Client: What chemical problem does this site pose for a binder?

Consultant: The target, a polyhydroxyalkanoic acid system protein from Halieaceae, presents a mostly helical surface where valines, leucines and tyrosines lie among glutamates. A binder has to cover the greasy side chains without stranding the acidic ones away from water or hydrogen-bond partners. Every structure and outcome here is a prediction, with no measured affinity behind it.

Client: The target sequence is: MSDIRLSRTHSLSSEEREVVMSALVEYLVETLNATVKRSTDRVTFRGKGYGGHVTLDAGTVEGSVRLGGMMKPLKGVISREIGKVLDNYLGAP

The starting nanobody is: QVQLVESGGGLVQPGRSLRLSCAASGYIEDILLEAWYRQAPGKQRELVASIGVGGGTFYADSVKGRFTISRDNGKNTVYLQMNSLKPEDTAVYYCNVNFNDYWGQGTQVTVSS

A model of the two together, with the target as the first chain:
Amino acid sequence: MSDIRLSRTHSLSSEEREVVMSALVEYLVETLNATVKRSTDRVTFRGKGYGGHVTLDAGTVEGSVRLGGMMKPLKGVISREIGKVLDNYLGAP
Amino acid sequence: QVQLVESGGGLVQPGRSLRLSCAASGYIEDILLEAWYRQAPGKQRELVASIGVGGGTFYADSVKGRFTISRDNGKNTVYLQMNSLKPEDTAVYYCNVNFNDYWGQGTQVTVSS
């Protein structure tokens, strides 16, 4: 059961999708110090007080995040920021 | 609010080099990647190169081995070094952040004898 779940549509080409997923892995590891596992269209991550995944297929991006107890009060703020990031990268639906 | 300003384009002969610069003004939050696109007359804008926050790069097949993208993290500036230019590289070049839909004016590169 995830605390935060967001999805958006997109029109990225297959090259752009691979670039986004590779950059997302780098961000999670380099900036957020998360442990990351990557498959073809999914990135799974785990960090301090959070974990989840991002799935990016041909027309849809979906993100799911679980929050630990200390971070649950921030659910609304975190959900809003993730929404802004998805809109910024992929345009508003 | 971010504004991206491309510079460094010009008219050059085939086989020569140019270095494009993309300067960001304003505040950019949560940069995941920066990219260069180009658009030739009558064609759609295409991804040329990208660089992620961790330094990983991508290049379109048509420019591999000739173009190099790089970033100076301290100067908020991204570069595209274009070597061995061909007439096919003639286009307006645009930089982009996070594949968003904000675009600058671009910088014209014309490769002609």

How do they meet?

Consultant: I number each chain sequentially, without an antibody scheme. In the binder's CDR1, L32 and L33 lie against the target's V20, A23, Y27 and Y89. The CDR2 backbone hydrogen-bonds to target E26, and framework Y37 to target E16. From CDR3, F99 covers the target's L12, E16, V19 and V20.

Client: What does D101N/Y102R do to that design?

Consultant: It is predicted to boost binding and becomes the running best. Neither CDR3 position had a steady contact. Now N101 rests against target P93, while R102 still has no regular partner. Removing an acid and adding a base may suit this acidic target, though I can't separate the two mutations.

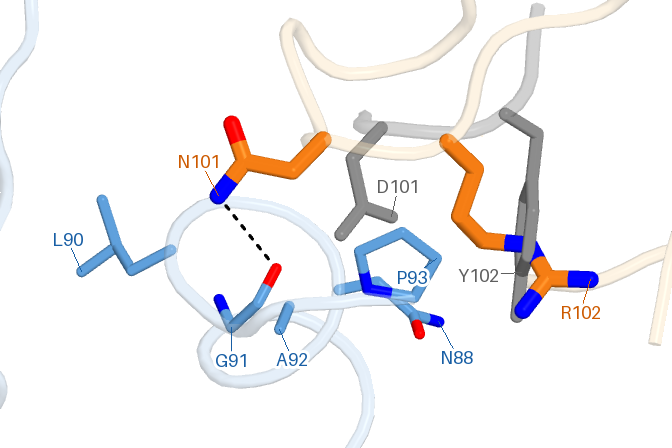
D101N/Y102R near target N88, G91 and P93, with old side chains in gray, new ones in orange and target residues in blue. These views use one predicted model apiece and draw its polar contacts as dashes; the text goes by what most predictions agree on, which may be fewer bonds.

Client: And adding E29Q/G56H/N101E?

Consultant: Predicted binding is weaker, so the running best stands. Before, binder E29 hydrogen-bonded to target N88, the G56 backbone to target E26, and N101 touched target P93. The variant has no reliable placement, so its contacts are unknown. Histidine could crowd the CDR2 turn, or the acid at 101 could be unwelcome.

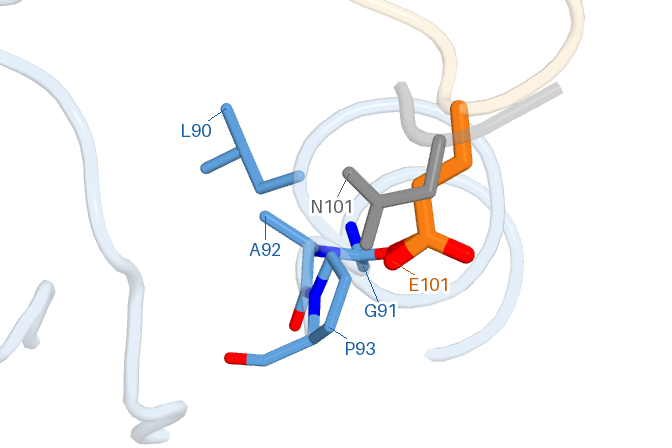
N101E beside target L90, G91, A92 and P93.

Client: How about G52V/N98G?

Consultant: That is a large predicted loss, and neither mutation is kept. G52 in CDR2 only grazed target A23 and E26, while N98 in CDR3 leaned on target Y89. No convincing complex emerges. A branched valine may not fit at 52, but this pair cannot assign the blame.

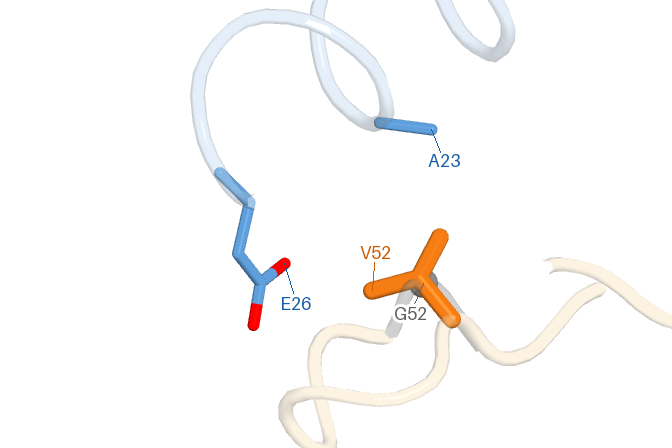
G52V next to target A23 and E26.

Client: What about V53T alone?

Consultant: Predicted binding is essentially unchanged, and we stay with valine. Trading a methyl for a hydroxyl loses this CDR2 residue's contact with target Y27, and binder N101 leaves target P93. Apparently neither contact contributes much.

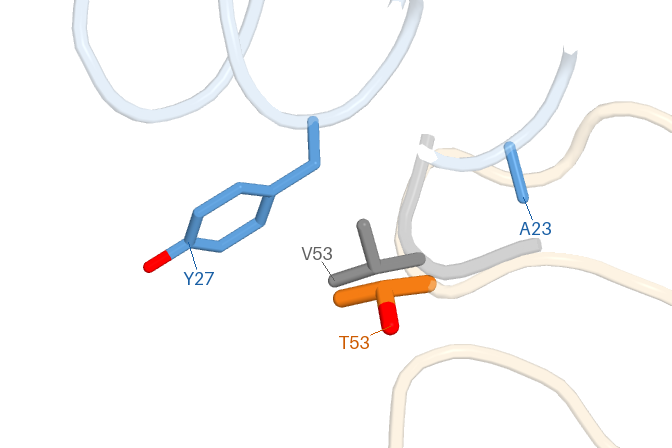
V53T with target A23 and Y27.

Client: And L32D/N100L/R102D?

Consultant: It is predicted to bind far worse and is set aside. Binder L32 lay against target Y27 and N100 against target Y89, while R102 had no steady partner. The variant finds no dependable binding position. Plausibly, two new acids are repelled by the target, and the one at 32 puts charge against an aromatic surface.

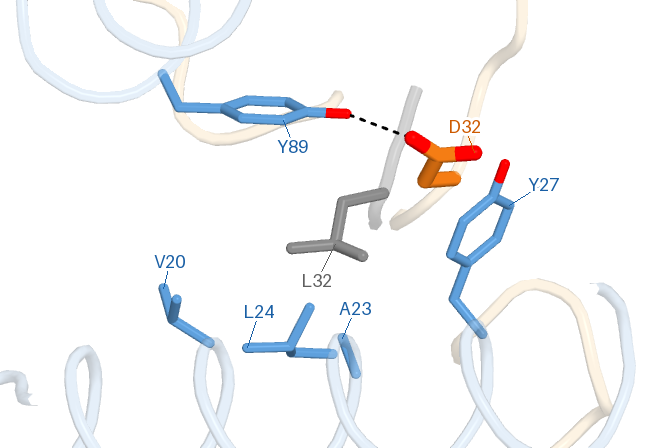
L32D among target V20, A23, L24, Y27 and Y89.

Client: What happens with D30N/G52S/F58Y?

Consultant: This is computed to be favorable, and all three join the running best. In CDR1, N30 keeps the aspartate's contact with target V85 without holding a like charge near target E81. S52 meets target A23 and hydrogen-bonds to target E26, both of which glycine merely brushed. Y58 in CDR2 retains target V19 but not E15, and the binder's V53 and N101 lose their contacts. Less repulsion and a new hydrogen bond are reasonable explanations, though neither is isolated.

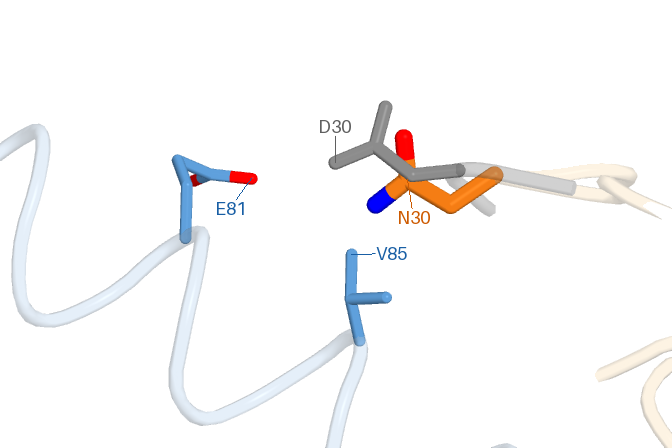
D30N near target E81 and V85.

Client: And E29S/R102Y on top of that?

Consultant: The prediction hardly moves, so the running best stays. Neither old residue had a steady contact at this stage. S29 gains a backbone hydrogen bond to target Y89, and Y102 skims target N88, A92 and P93. An extra contact need not bring a predicted gain.

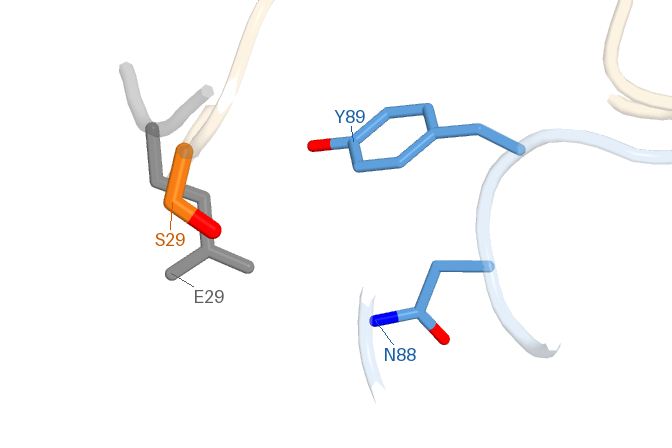
E29S beside target N88 and Y89.

Client: What of E34W/G55R/N98G?

Consultant: The variant is predicted to bind better and becomes the running best. Position 34 in CDR1 has no steady contact before or after, and R55 keeps glycine's backbone hydrogen bond to target E26. G98 has much less contact with target Y89 than asparagine did, but its neighbor F99 gains a backbone-to-backbone hydrogen bond with that tyrosine. Binder L32 also reaches target V85, and L33 reaches target V19. Glycine may let CDR3 settle closer, and the more positive charge may help. Since N98G is tolerated here, valine looks the likelier culprit in G52V/N98G.

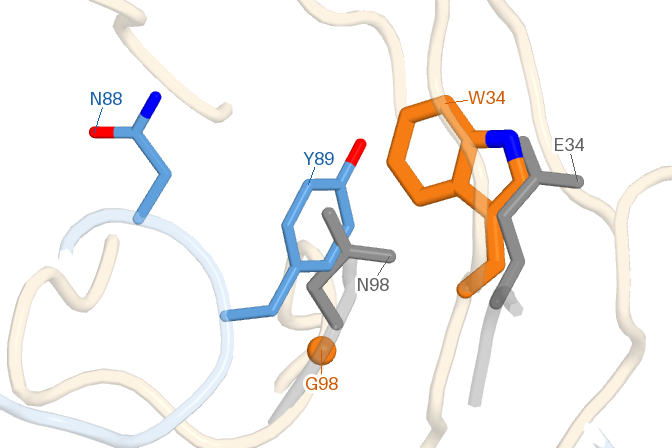
N98G and E34W, with target N88 and Y89.

Client: How does G54E/G98R/F99Y fare?

Consultant: It is predicted to diminish binding sharply and is dropped. In CDR2, E54 trades glycine's backbone hydrogen bond to target E26 for one to target T31, and sits against target E26 and E30, acid beside acids. R98 reaches target N88 and G91. Y99 loses target V19 and the backbone bond to target Y89. Binder Y58 gains a hydrogen bond to target E15, but L32, R55 and N100 lose theirs to target Y89, E26 and N88, respectively. The new side chains seem to displace the loops.

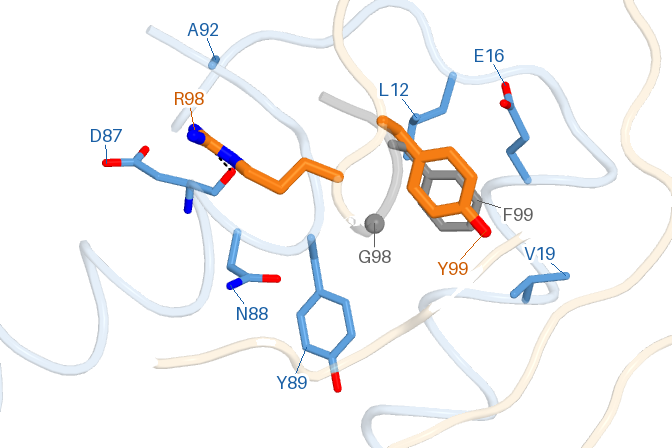
F99Y and G98R amid target L12, E16, V19, N88 and Y89.

Client: And I28T by itself?

Consultant: Predicted binding is stronger, making this the running best. Neither isoleucine nor threonine at this CDR1 position touches the target steadily, so the contacts don't explain the gain.

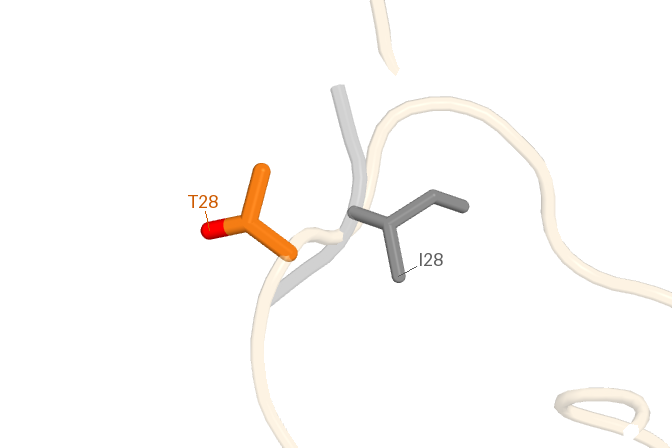
I28T, with the previous binder laid onto the new pose and no target residue near enough to be drawn.

Client: What does L32I/G54L do?

Consultant: It is computed to be unfavorable and isn't kept. I32 preserves leucine's contacts with target V85 and Y89, including the backbone hydrogen bond. L54 presses against target E26, which glycine only grazed, and binder L47 picks up target E15 and E16. Covering acids with hydrocarbon may be costly, but either mutation could be responsible.

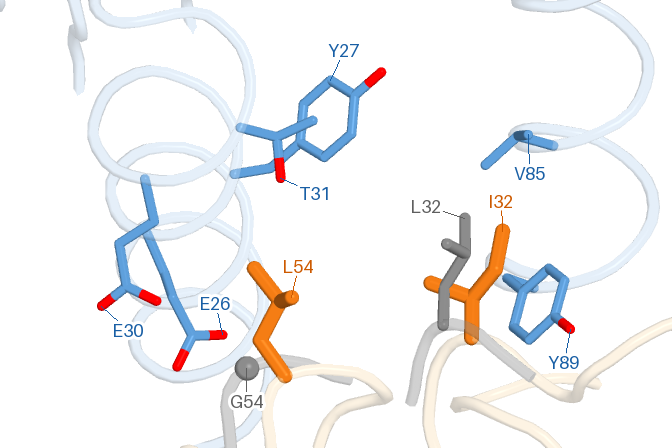
L32I/G54L with target E26, Y27, E30, V85 and Y89.

Client: How about I31W/N100A/R102T?

Consultant: Predicted binding is much weaker, and the running best holds. In that design, binder N100 and R102 both hydrogen-bond to the backbone of target N88, and A100 and T102 lose those bonds. In CDR1, W31 only brushes target N88, as isoleucine did target Y89. Binder L32 and Y37 add packing against target Y27 and E16, while Y58 leaves target E15. I suspect the lost bonds, since a backbone carbonyl at a helix end is a good acceptor for such side chains.

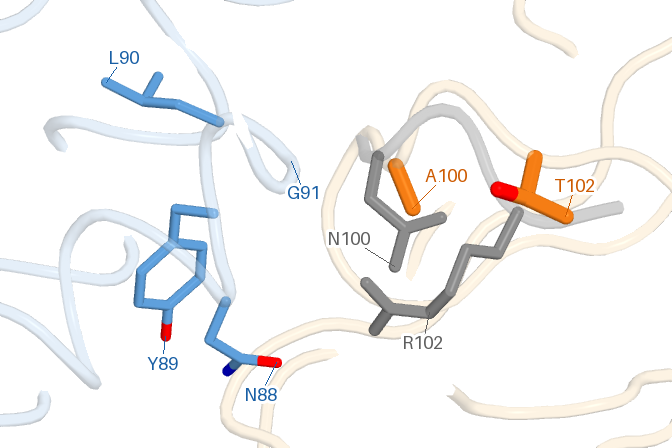
N100A and R102T near target N88, Y89, L90 and G91.

Client: And L32Y/G56S/G98A?

Consultant: A large predicted loss, so none carries forward. Y32 touches target Y27, N88 and Y89 but gives up target V85 and the backbone bond to Y89. S56 adds a second hydrogen bond to target E26. A98 sits more firmly against target Y89, yet binder V97 loses that ring, F99 its bond to Y89, and N100 its bond to target N88. Extra bulk at 32 or 98 may pry the loops away.

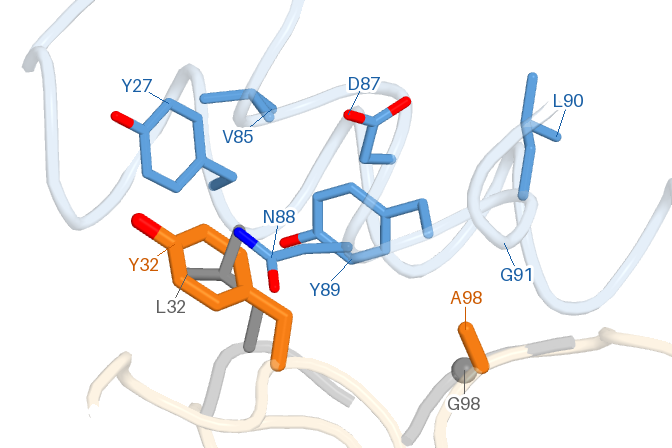
L32Y and G98A around target Y27, V85, N88 and Y89.

Client: What about I31M/S52A/F99P?

Consultant: It is predicted to bind far worse and is discarded. Binder I31 had only marginal contact with target Y89, and the variant can't be placed with confidence. Chemically, alanine lacks the hydroxyl S52 offers target E26. Proline lacks both the ring F99 lays over target L12, V19 and V20 and a backbone NH to donate.

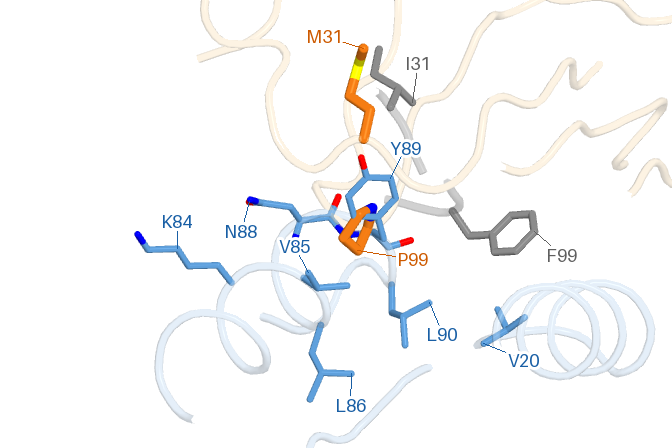
F99P and I31M near target V20, V85, N88 and Y89, with the variant laid onto the earlier design's pose.

Client: And L33I/Y58D/N100L?

Consultant: That is predicted to diminish binding, leaving the running best in place. The nanobody docks differently. I33 leaves target V19 and Y89 for L74, V77 and I78. D58 abandons target E15 and V19, forming a salt bridge with target R80 and a hydrogen bond to the V77 backbone. L100 loses target N88 and touches the target's own L32. An acid at 58 would face target E15 in the old pose, which may encourage the move.

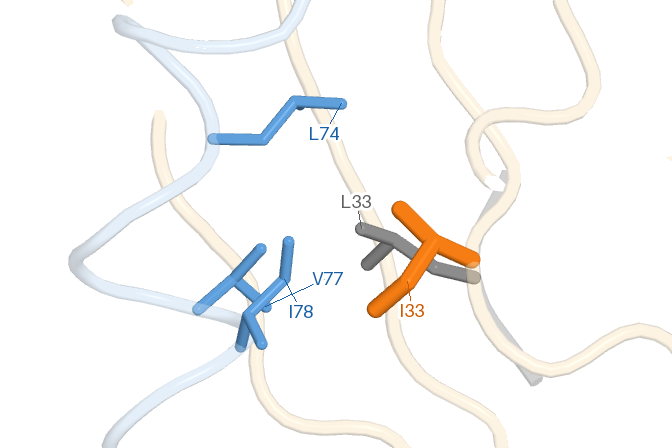
L33I with target L74, V77 and I78, the previous binder laid onto the new pose.

Client: What comes of N30H/Y58M/F99L?

Consultant: It is computed to be strongly unfavorable and is not adopted. H30 loses asparagine's faint contact with target Y89, while M58 still covers target E15 and V19. L99 keeps its backbone bond and target L12, E16 and V20, but misses V19. Binder G56 also loses its bond to target E26, and V97 its contact with target Y89. The aromatic rings may fill this surface better, though neither is tested alone.

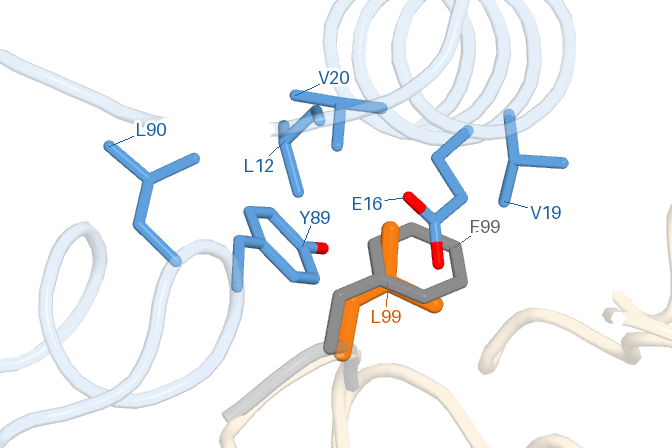
F99L among target L12, E16, V19, V20 and Y89.

Client: And L32I alone?

Consultant: Predicted binding is weaker, so leucine stays. Isoleucine keeps target V85, Y89 and the backbone hydrogen bond, and binder N101 gains target A92. The contacts don't explain the loss, though branching nearer the backbone may fit less well. This mutation could therefore account for the L32I/G54L result.

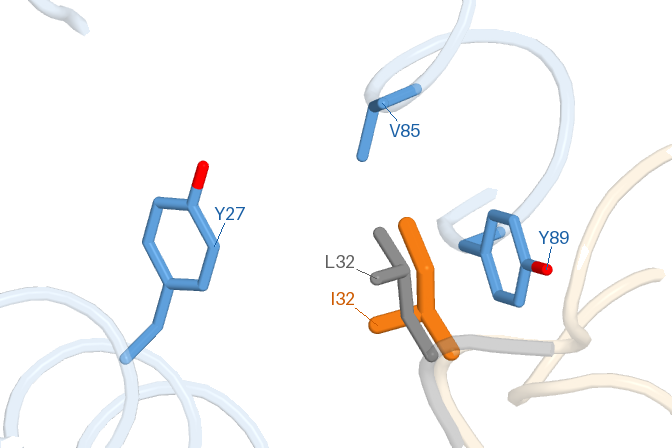
L32I beside target Y27, V85 and Y89.

Client: Which design is best overall?

Consultant: The one carrying I28T/D30N/E34W/G52S/G55R/F58Y/N98G/D101N/Y102R. It is predicted to bind far better than the start, with a confidently modelled interface.

Its sequence is: QVQLVESGGGLVQPGRSLRLSCAASGYTENILLWAWYRQAPGKQRELVASISVGRGTYYADSVKGRFTISRDNGKNTVYLQMNSLKPEDTAVYYCNVGFNNRWGQGTQVTVSS

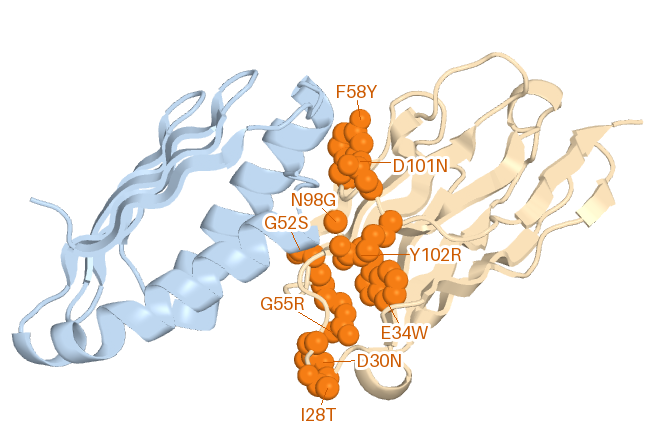
The final complex, with the target in pale blue, the binder in pale orange and side chains that differ from the start as orange spheres.

Client: So what does this target want from a binder?

Consultant: The predictions favor nonpolar cover for the target's V19, V20, V85 and Y89, with hydrogen bonds around it. On the binder, that means leucine at 32, where even isoleucine falls short, supported by L33 and V97. It also means phenylalanine at 99, tyrosine at 58, and glycine at 98, which seems to let the backbone of 99 reach target Y89. Binder Y37 pairs with target E16, a small serine at 52 and the G56 backbone with target E26, and N100 and R102 with the backbone of target N88.

The predictions argue against new acids near the target's glutamates, extra bulk at binder 32 or 98, valine at 52, and stripping the donors from 100 and 102. Most of these preferences come from combined mutations, so they are less certain than the one for leucine over isoleucine at 32.